# Mutating a minibinder against a Kocuria DUF2087 protein

The target, a DUF2087 domain-containing protein from Kocuria: MPGLPVRWVDDVVAAVARRVVRPGEAVAESALNERLRMFVLDVAFFRRHAVDMGVLRRAPDGTRYELTED

The starting binder, 93 residues long: QVVELELEGRGGGLRVLISRPEIERDPETDRVRVRIHLLLAARDPDTGEEDRLRLAYNVRVPASKAAAAIAEQRAFARELAEIALRSIEREAQ

Folding the sequences together gives this model.
Amino acid sequence: MPGLPVRWVDDVVAAVARRVVRPGEAVAESALNERLRMFVLDVAFFRRHAVDMGVLRRAPDGTRYELTED
Amino acid sequence: QVVELELEGRGGGLRVLISRPEIERDPETDRVRVRIHLLLAARDPDTGEEDRLRLAYNVRVPASKAAAAIAEQRAFARELAEIALRSIEREAQ
């Protein structure tokens, strides 16, 4: 039954996100997509999942993505 | 060839499949595209359903760097498998 977060999936998604976005970096969506294409088949799904789980966030201006953790 | 590695941990074991490198040569340049597929799968002990995550590593590199790219992609695939296993083991405690 889907509906609960799958912890190991989230941890793997986070590891990929940390590989493609550096701490303190704000990355435009097109650049993020280009980087993600090196690792994932469905870039839009991965990006949304990473934001939904909180490893990435959209910057206040809505045009960039950045890591949410220290 | 696909290397199948099945890891058993508390909470349902992790299956790891890493494909053979797929290499496509660009006829117009000295570049190749290297692709490796990674499938991670673990059974949820509460529902019995298998959760899966599929990744595909893609890089375009000079042909002379293909072996290094393959090694790097496989190393990262193993790192992700270890992360998944540790996460499963933590949940089982």
């Amino acid at each position: 039954m889907p509906g609960l977060p799958v912890r190991w999936v989230d941890d793997v998604v986070a590891a990929v996100a940390r590989r493609v976005v550096r701490p303190g970096e704000a990355v435009a969506e097109s650049a993020l997509n280009e980087r993600l294409r090196m690792f994932v088949l469905d870039v839009a799904f991965f990006r949304r999942h990473a934001v939904d789980m909180g490893v990435l966030r959209r910057a206040p201006d809505g045009t960039r993505y950045e890591l949410t953790e220290d | 060839q696909v290397v199948e590695l099945e890891l058993e941990g508390r909470g349902g074991g992790l299956r790891v499949l890493i494909s053979r490198p797929e290499i496509e040569r660009d006829p117009e340049t000295d570049r190749v595209r290297v692709r490796i597929h990674l499938l991670l799968a673990a059974r949820d002990p509460d529902t019995g359903e298998e959760d899966r995550l599929r990744l595909a590593y893609n890089v375009r590199v000079p042909a002379s760097k293909a072996a290094a790219a393959i090694a790097e992609q496989r190393a990262f695939a193993r790192e992700l498998a270890e992360i998944a296993l540790r996460s499963i083991e933590r949940e089982a405690q």

The site on the target comprised a largely hydrophobic helical face (Trp8, Val9, Val12, Ala15, Val16), charged residues alongside it (Arg7, Asp11, Arg19), a stretch from Arg37 to Leu41 passing from helix into loop, and Met1, Val6 and Phe46. The binder met it with strands 4 to 6, their loops and helix 1.

All structures and binding effects here were computed, not measured. Each design was made from, and compared with, the best so far, called the incumbent.

## F76W+I83M

Next to the incumbent, the F76W+I83M variant was predicted to bind about equally well. On binder helix 1, Phe76 had rested against target Val16, Arg19 and Phe39; the larger tryptophan exchanged Phe39 for Ala15. Met83 kept isoleucine's contact with target Asp11 and also reached Ala15. The packing was rearranged to no evident advantage, and the starting design stayed.

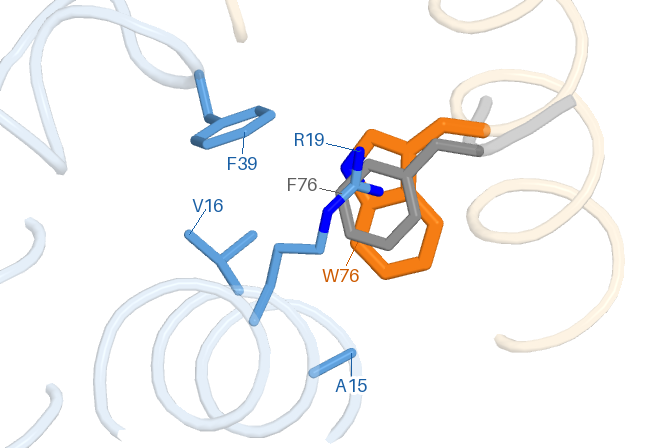
F76W beside target Ala15, Val16, Arg19 and Phe39, with the old side chain gray, the new one orange and target residues blue. Here and below, any dashes link polar atoms that lie close in one sampled model; only those that persist from model to model count as bonds in the text.

## T47L+R90H

The sequence containing T47L+R90H bound with essentially unchanged tightness in the model. Binder loop position 47 made no lasting contact as either residue. On helix 1, the shorter, mostly neutral histidine gave up Arg90's salt bridge to target Asp11, suggesting that this ion pair was dispensable. Neither mutation was kept.

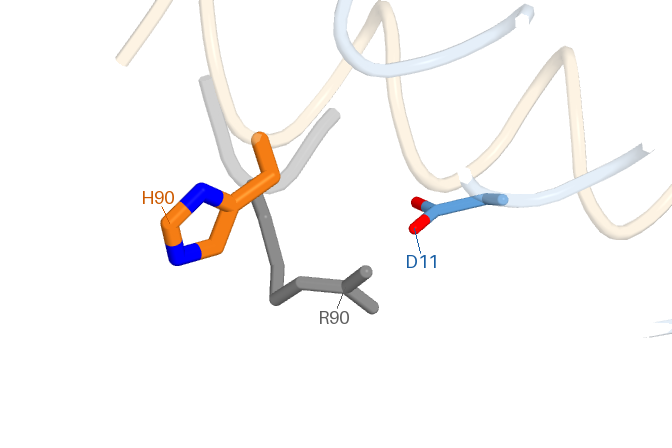
R90H near target Asp11.

## L55D+E79G

With L55D+E79G, predicted binding fell sharply. Leu55, on binder strand 5, had grazed target Val16, Phe39 and Val40. Aspartate lay against the last two, placing a charge among nonpolar groups, where shedding water is costly. Gly79 lost glutamate's faint contact with target Arg19 and may have destabilized helix 1. Either could explain the loss, and the pair was rejected.

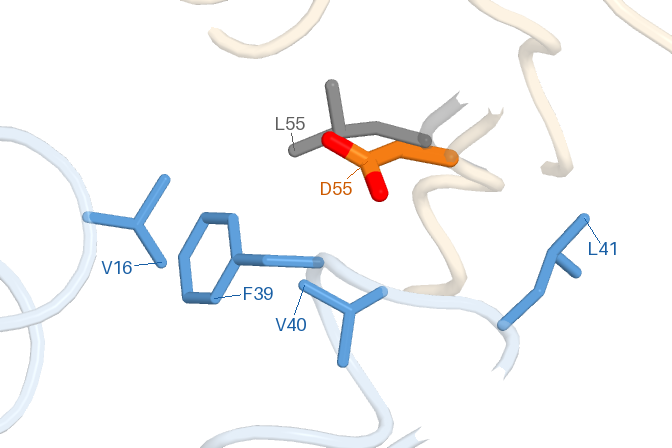
L55D among target Val16, Phe39, Val40 and Leu41.

## L40Q+L80M

Compared with the incumbent, L40Q+L80M was predicted to reduce affinity greatly. Leu40, on binder strand 4, had covered target Trp8 and Val12, whereas polar glutamine held neither. On helix 1, Leu80's packing with target Val12 and Val16 dwindled to glancing methionine contacts. New contacts from binder Leu14 and Leu53 evidently did not compensate, and both leucines were retained.

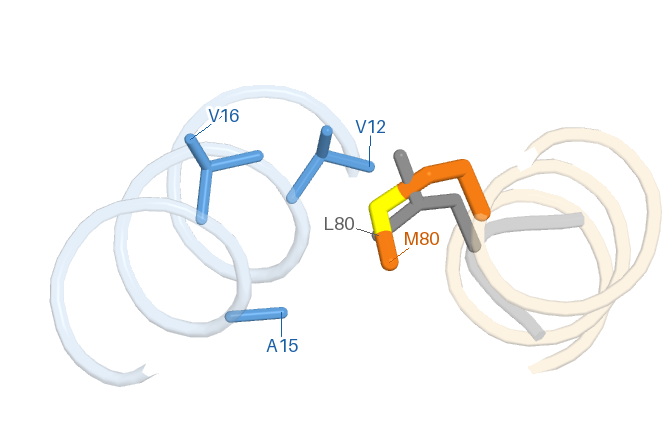
L80M facing target Val12, Ala15 and Val16.

## L40V+E49D

L40V+E49D worsened computed binding. Both mutations shortened a binder side chain while preserving its character. Val40 still reached target Trp8 but no longer Val12, and Asp49, on strand 5, lost glutamate's hydrogen bond to the backbone of target Met1. Hydrophobicity alone may not have sufficed at position 40, although the effects were not separated. The incumbent stood.

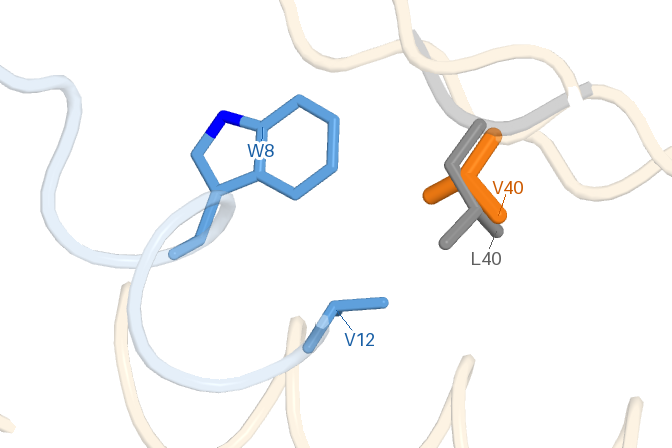
L40V beside target Trp8 and Val12.

## L53Y+V59F+L80K

L53Y+V59F+L80K severely impaired predicted binding. No reliable complex emerged, so only the old contacts offered clues. Binder Leu53, on strand 5, and Leu80 had both adjoined target Val12, while Val59, on strand 6, had brushed target Met38. A bulky phenol and a charged lysine plausibly fitted the nonpolar face poorly. The design was discarded.

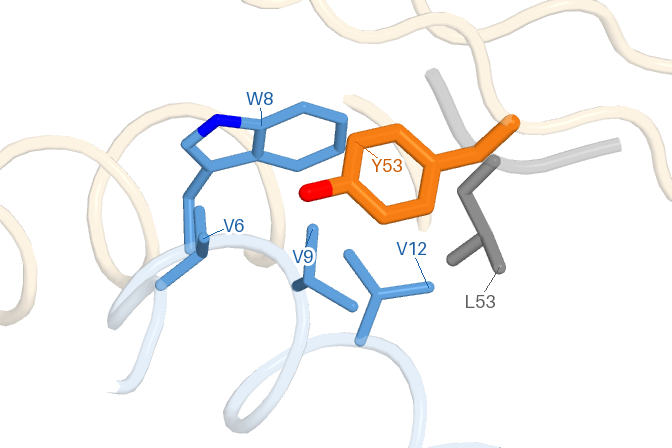
L53Y, with the variant laid onto the earlier design's pose, near target Val6, Trp8, Val9 and Val12.

## L53Q+S87P

Beside the incumbent, the L53Q+S87P variant was expected to bind far worse. Its placement was also too uncertain to read. Binder Leu53 had covered target Trp8 and Val12, and Ser87, in helix 1, had hydrogen-bonded to target Asp11 and the Trp8 backbone. Glutamine introduced polarity, while proline removed the hydroxyl and could have distorted the helix. Both were dropped.

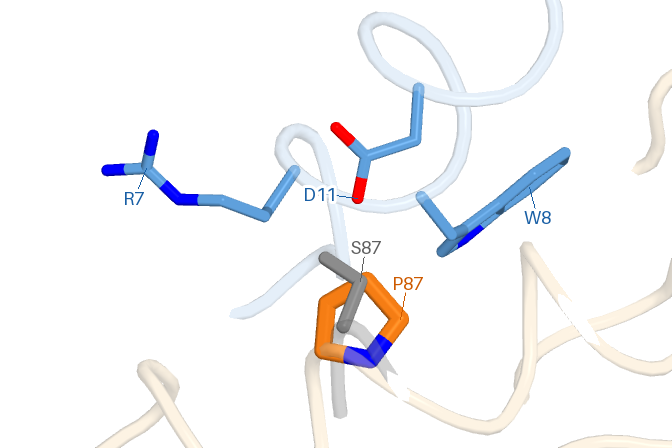
S87P near target Arg7, Trp8 and Asp11.

## T47A+A56V

The sequence containing T47A+A56V was modelled as binding about as tightly as before. Binder position 47 again stayed clear of the target. In the loop after strand 5, Val56 reproduced alanine's backbone hydrogen bond with target Phe39 and its contact with Leu41. The extra bulk found no new partner and was not adopted.

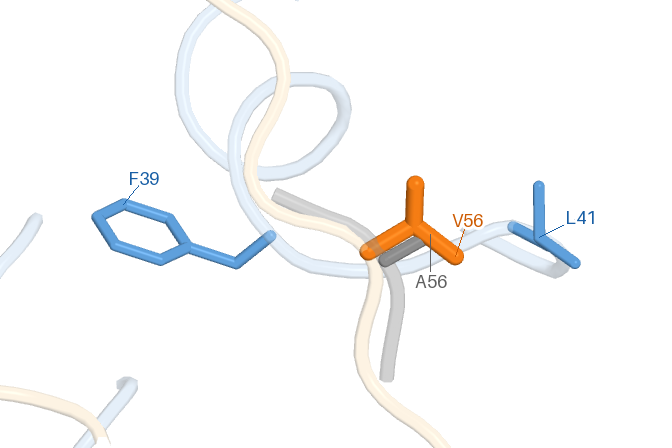
A56V beside target Phe39 and Leu41.

## E49Y+R52S+E79Q

For E49Y+R52S+E79Q, predicted binding stayed roughly level. Binder Tyr49 lost the hydrogen bond to target Met1, Ser52 on strand 5 skimmed target Trp8 as arginine had, and Gln79 lost a marginal contact with target Arg19. The Met1 bond thus seemed expendable, which pointed toward L40V as the cause of the loss in L40V+E49D. The incumbent remained.

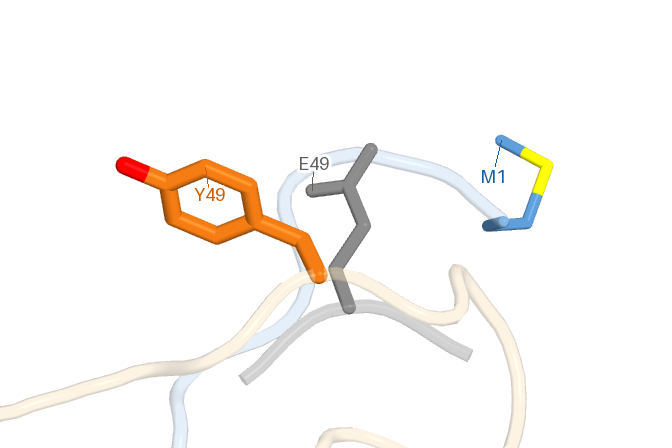
E49Y near target Met1.

## L40M+A41P

Relative to the incumbent, L40M+A41P was predicted to lower affinity substantially. Binder Met40 touched target Trp8 but, like glutamine and valine before it, missed Val12. Pro41 lost alanine's slight contact with target Trp8 and, lacking an amide hydrogen, may have disturbed strand 4. Neither was carried forward.

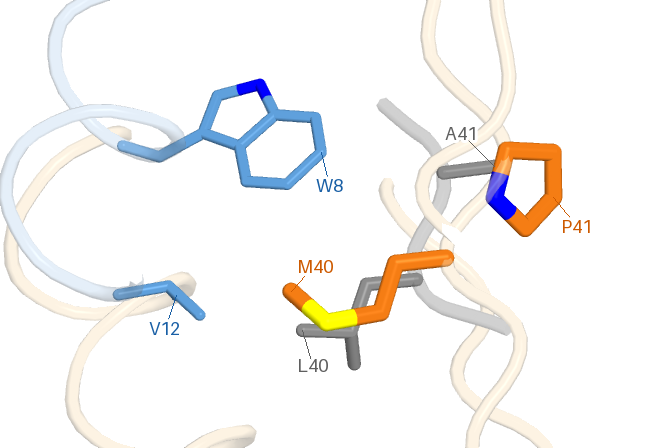
L40M and A41P beside target Trp8 and Val12.

## D51H+A56K

D51H+A56K improved computed binding. On binder strand 5, His51 kept aspartate's contact with target Val6 and added Trp8, a suitable neighbor for an aromatic ring. Lys56 preserved the backbone bond with target Phe39 and lay against Val40 as well as Leu41, presumably using its hydrocarbon stem. Either might have supplied the gain, and this design became the incumbent.

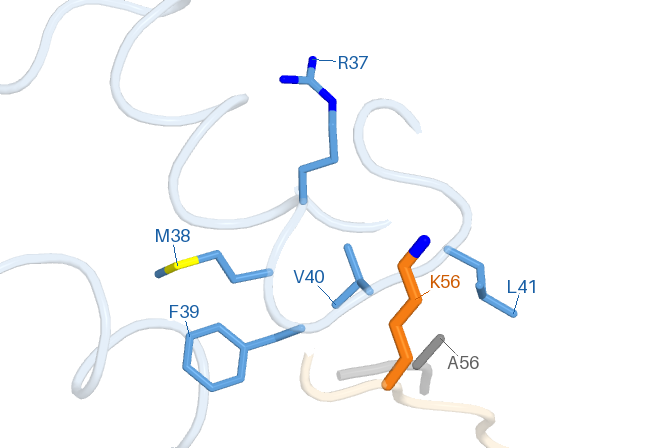
A56K along the target stretch from Arg37 to Leu41.

## L53F+F76Q

L53F+F76Q impaired binding in the prediction. Binder Phe53 extended leucine's coverage of target Trp8 and Val12 to Val9, Val13 and Phe46. However, Gln76 only grazed target Arg19 and Phe39, binder Leu80 left target Val12, and the salt bridge to Arg19 passed from binder Glu72 to Glu79. Wider contact at one position may have come at the expense of fit elsewhere. The pair was rejected.

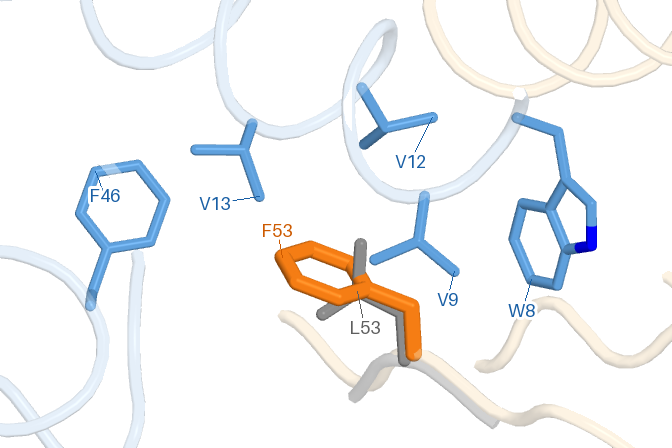
L53F among target Trp8, Val9, Val12, Val13 and Phe46.

## K56F+F76Y

Against the incumbent, the K56F+F76Y variant was predicted to bind about as well. Binder Phe56 kept the backbone bond and spread across target Met38 through Leu41, while Tyr76 held target Arg19 and Phe39 but lost Val16. Unless opposing effects cancelled, position 56 did not need a positive charge. The incumbent was unchanged.

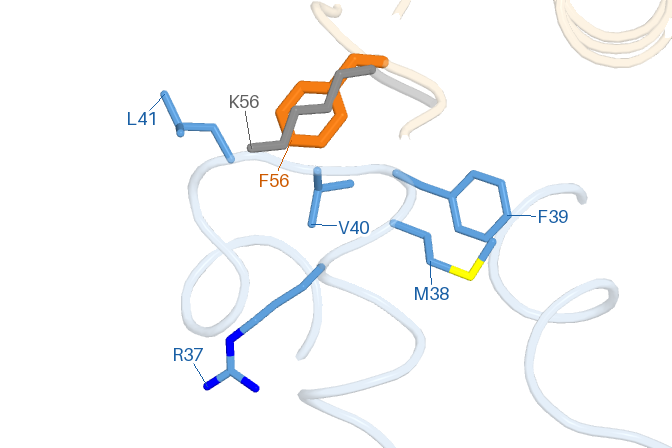
K56F along the target stretch from Arg37 to Leu41.

## Y57P+N58T+V59K

The sequence containing Y57P+N58T+V59K bound more tightly in the model. At the start of binder strand 6, Thr58 kept asparagine's backbone pairing with target Met38, added another hydrogen bond to that backbone and nestled against the residue. Binder Arg60 also reached Met38. Meanwhile, Pro57 touched target Phe39 more lightly than tyrosine had, and Lys59 touched Met38 more lightly than valine.

Proline may have stiffened the loop, and threonine suits strands, but no mutation was tested alone. All three entered the new incumbent.

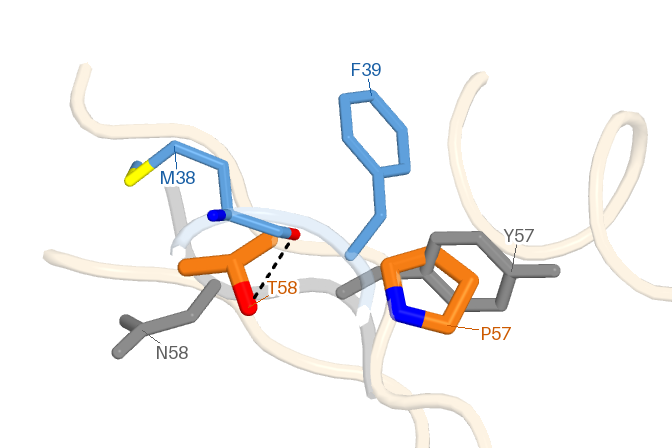
N58T and Y57P beside target Met38 and Phe39.

## F76T+I83V

With F76T+I83V, expected binding hardly moved. Binder Val83 matched isoleucine's contacts with target Asp11 and Val12. Thr76 lost target Val16 and only skimmed Arg19 and Phe39, while binder Glu79 replaced Glu72 as Arg19's partner. An aromatic ring at position 76 therefore appeared optional, at least in this background. Neither mutation was kept.

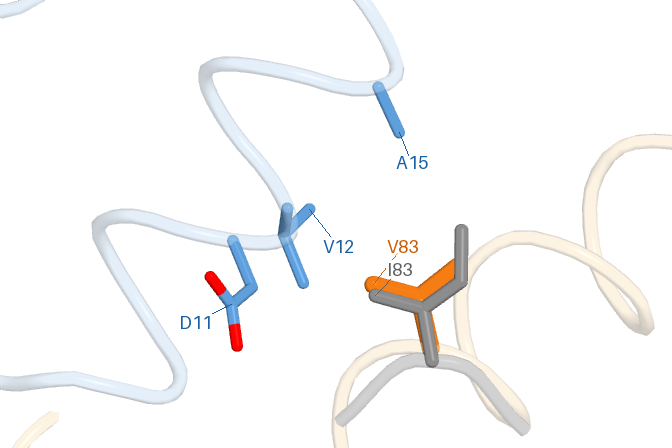
I83V near target Asp11, Val12 and Ala15.

## L5R+I23V+R60I

L5R+I23V+R60I was predicted to preserve the incumbent's affinity. Binder positions 5 and 23, on strands 1 and 3, had no steady target partners before or after. Ile60 lay against target Met38 as arginine had, suggesting that this contact depended on nonpolar surface rather than charge. The incumbent stayed.

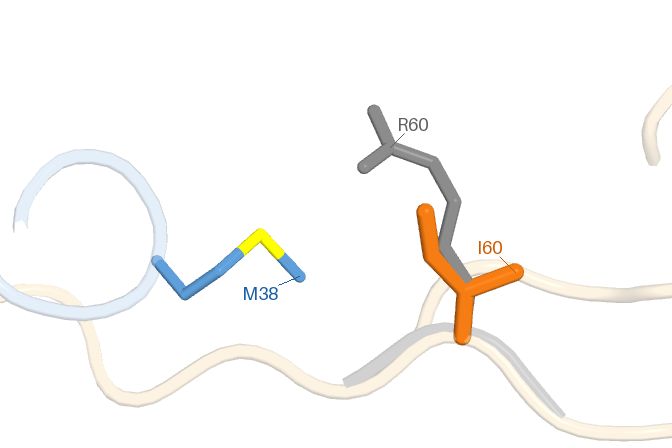
R60I beside target Met38.

## G12N+A68R

G12N+A68R left computed binding much as it was. Neither binder position, on strand 2 and helix 1 respectively, engaged the target in either form. Elsewhere, binder Glu91 gained a salt bridge to target Arg7 and Glu72 lost its bridge to Arg19, with no apparent net effect. The pair was not adopted.

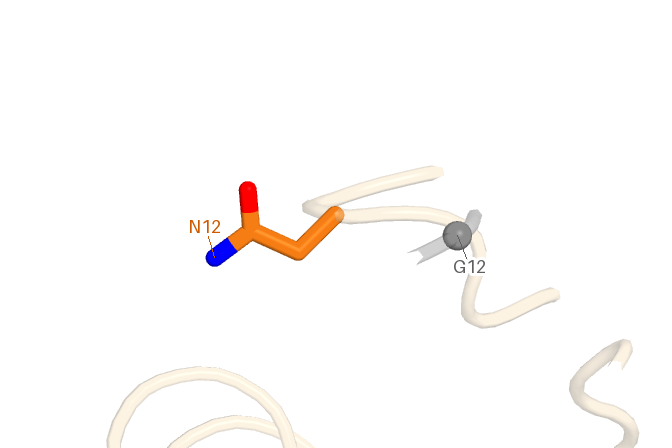
G12N, with the old binder laid onto the new pose and no target residue close enough to draw.

## K56A+P57Y

K56A+P57Y weakened predicted binding. These mutations restored the binder's original loop residues. Ala56 kept the backbone bond but lost lysine's packing with target Phe39, Val40 and Leu41. Tyr57 gained a hydrogen bond to target Arg19 and firmer contact with Met38 and Phe39, yet binder Thr58 lost its added bond and Arg60 left Met38. Lys56, Pro57 or both evidently mattered, and both were retained.

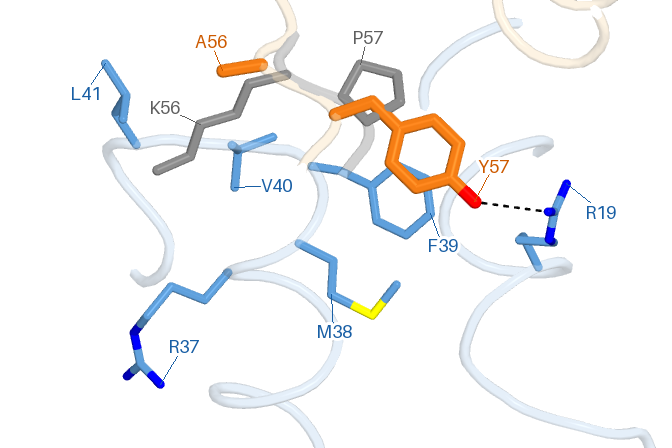
K56A and P57Y near target Arg19 and the stretch from Arg37 to Leu41.

## F76W+L80F+I83Q

Next to the incumbent, the F76W+L80F+I83Q variant was predicted to bind far worse. No dependable binding arrangement was found. The original helix 1 residues had together covered target Asp11, Val12, Val16, Arg19 and Phe39. Since Trp76 had been tolerated earlier, suspicion fell on bulky Phe80, polar Gln83 or crowding among the three. The design was discarded.

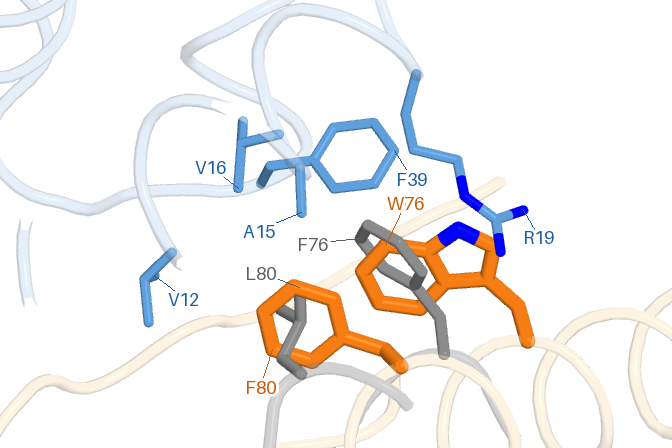
F76W and L80F facing target Val12, Ala15, Val16, Arg19 and Phe39.

## The final design

The best design carried D51H+A56K+Y57P+N58T+V59K. It was predicted to bind far better than the starting design, with a confidently modelled interface.

Its sequence: QVVELELEGRGGGLRVLISRPEIERDPETDRVRVRIHLLLAARDPDTGEEHRLRLKPTKRVPASKAAAAIAEQRAFARELAEIALRSIEREAQ

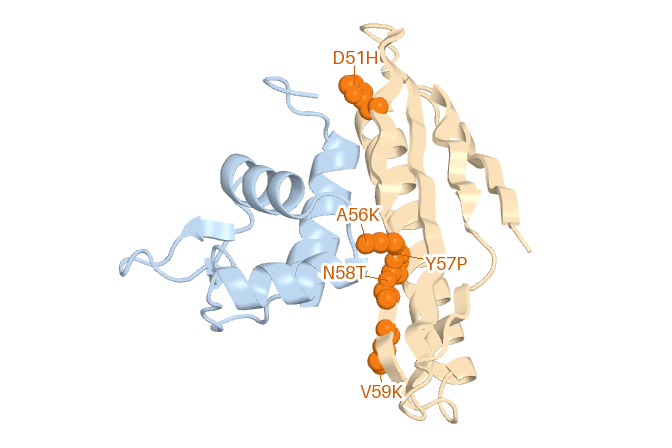
The final complex, with the target pale blue, the binder pale orange and side chains that differ from the start as orange spheres.

## What the target wants from a binder

The predictions favored leucine at binder positions 40, 53 and 80, surrounding target Val12 and reaching Trp8 or Val16. Every design replacing one fared worse, although each carried other mutations too. Small Ser87 supplied hydrogen bonds to target Asp11 and the Trp8 backbone, with nonpolar Ala42, Ala84 and Ile88 also surrounding Trp8.

The predicted gains came with His51 against target Val6 and Trp8, and with a remodelled segment along target Met38 to Leu41. There the models favored backbone pairing, a sizeable side chain such as lysine or phenylalanine at binder position 56, and the combination of Pro57, Thr58 and Lys59.

Binder positions 60, 76 and 83 tolerated some variety, and peripheral salt bridges seemed to count for little. The predictions argued against polar, charged or ill-fitting replacements for the central leucines, against aspartate at position 55 or glycine at 79, and against proline within strand 4 or helix 1.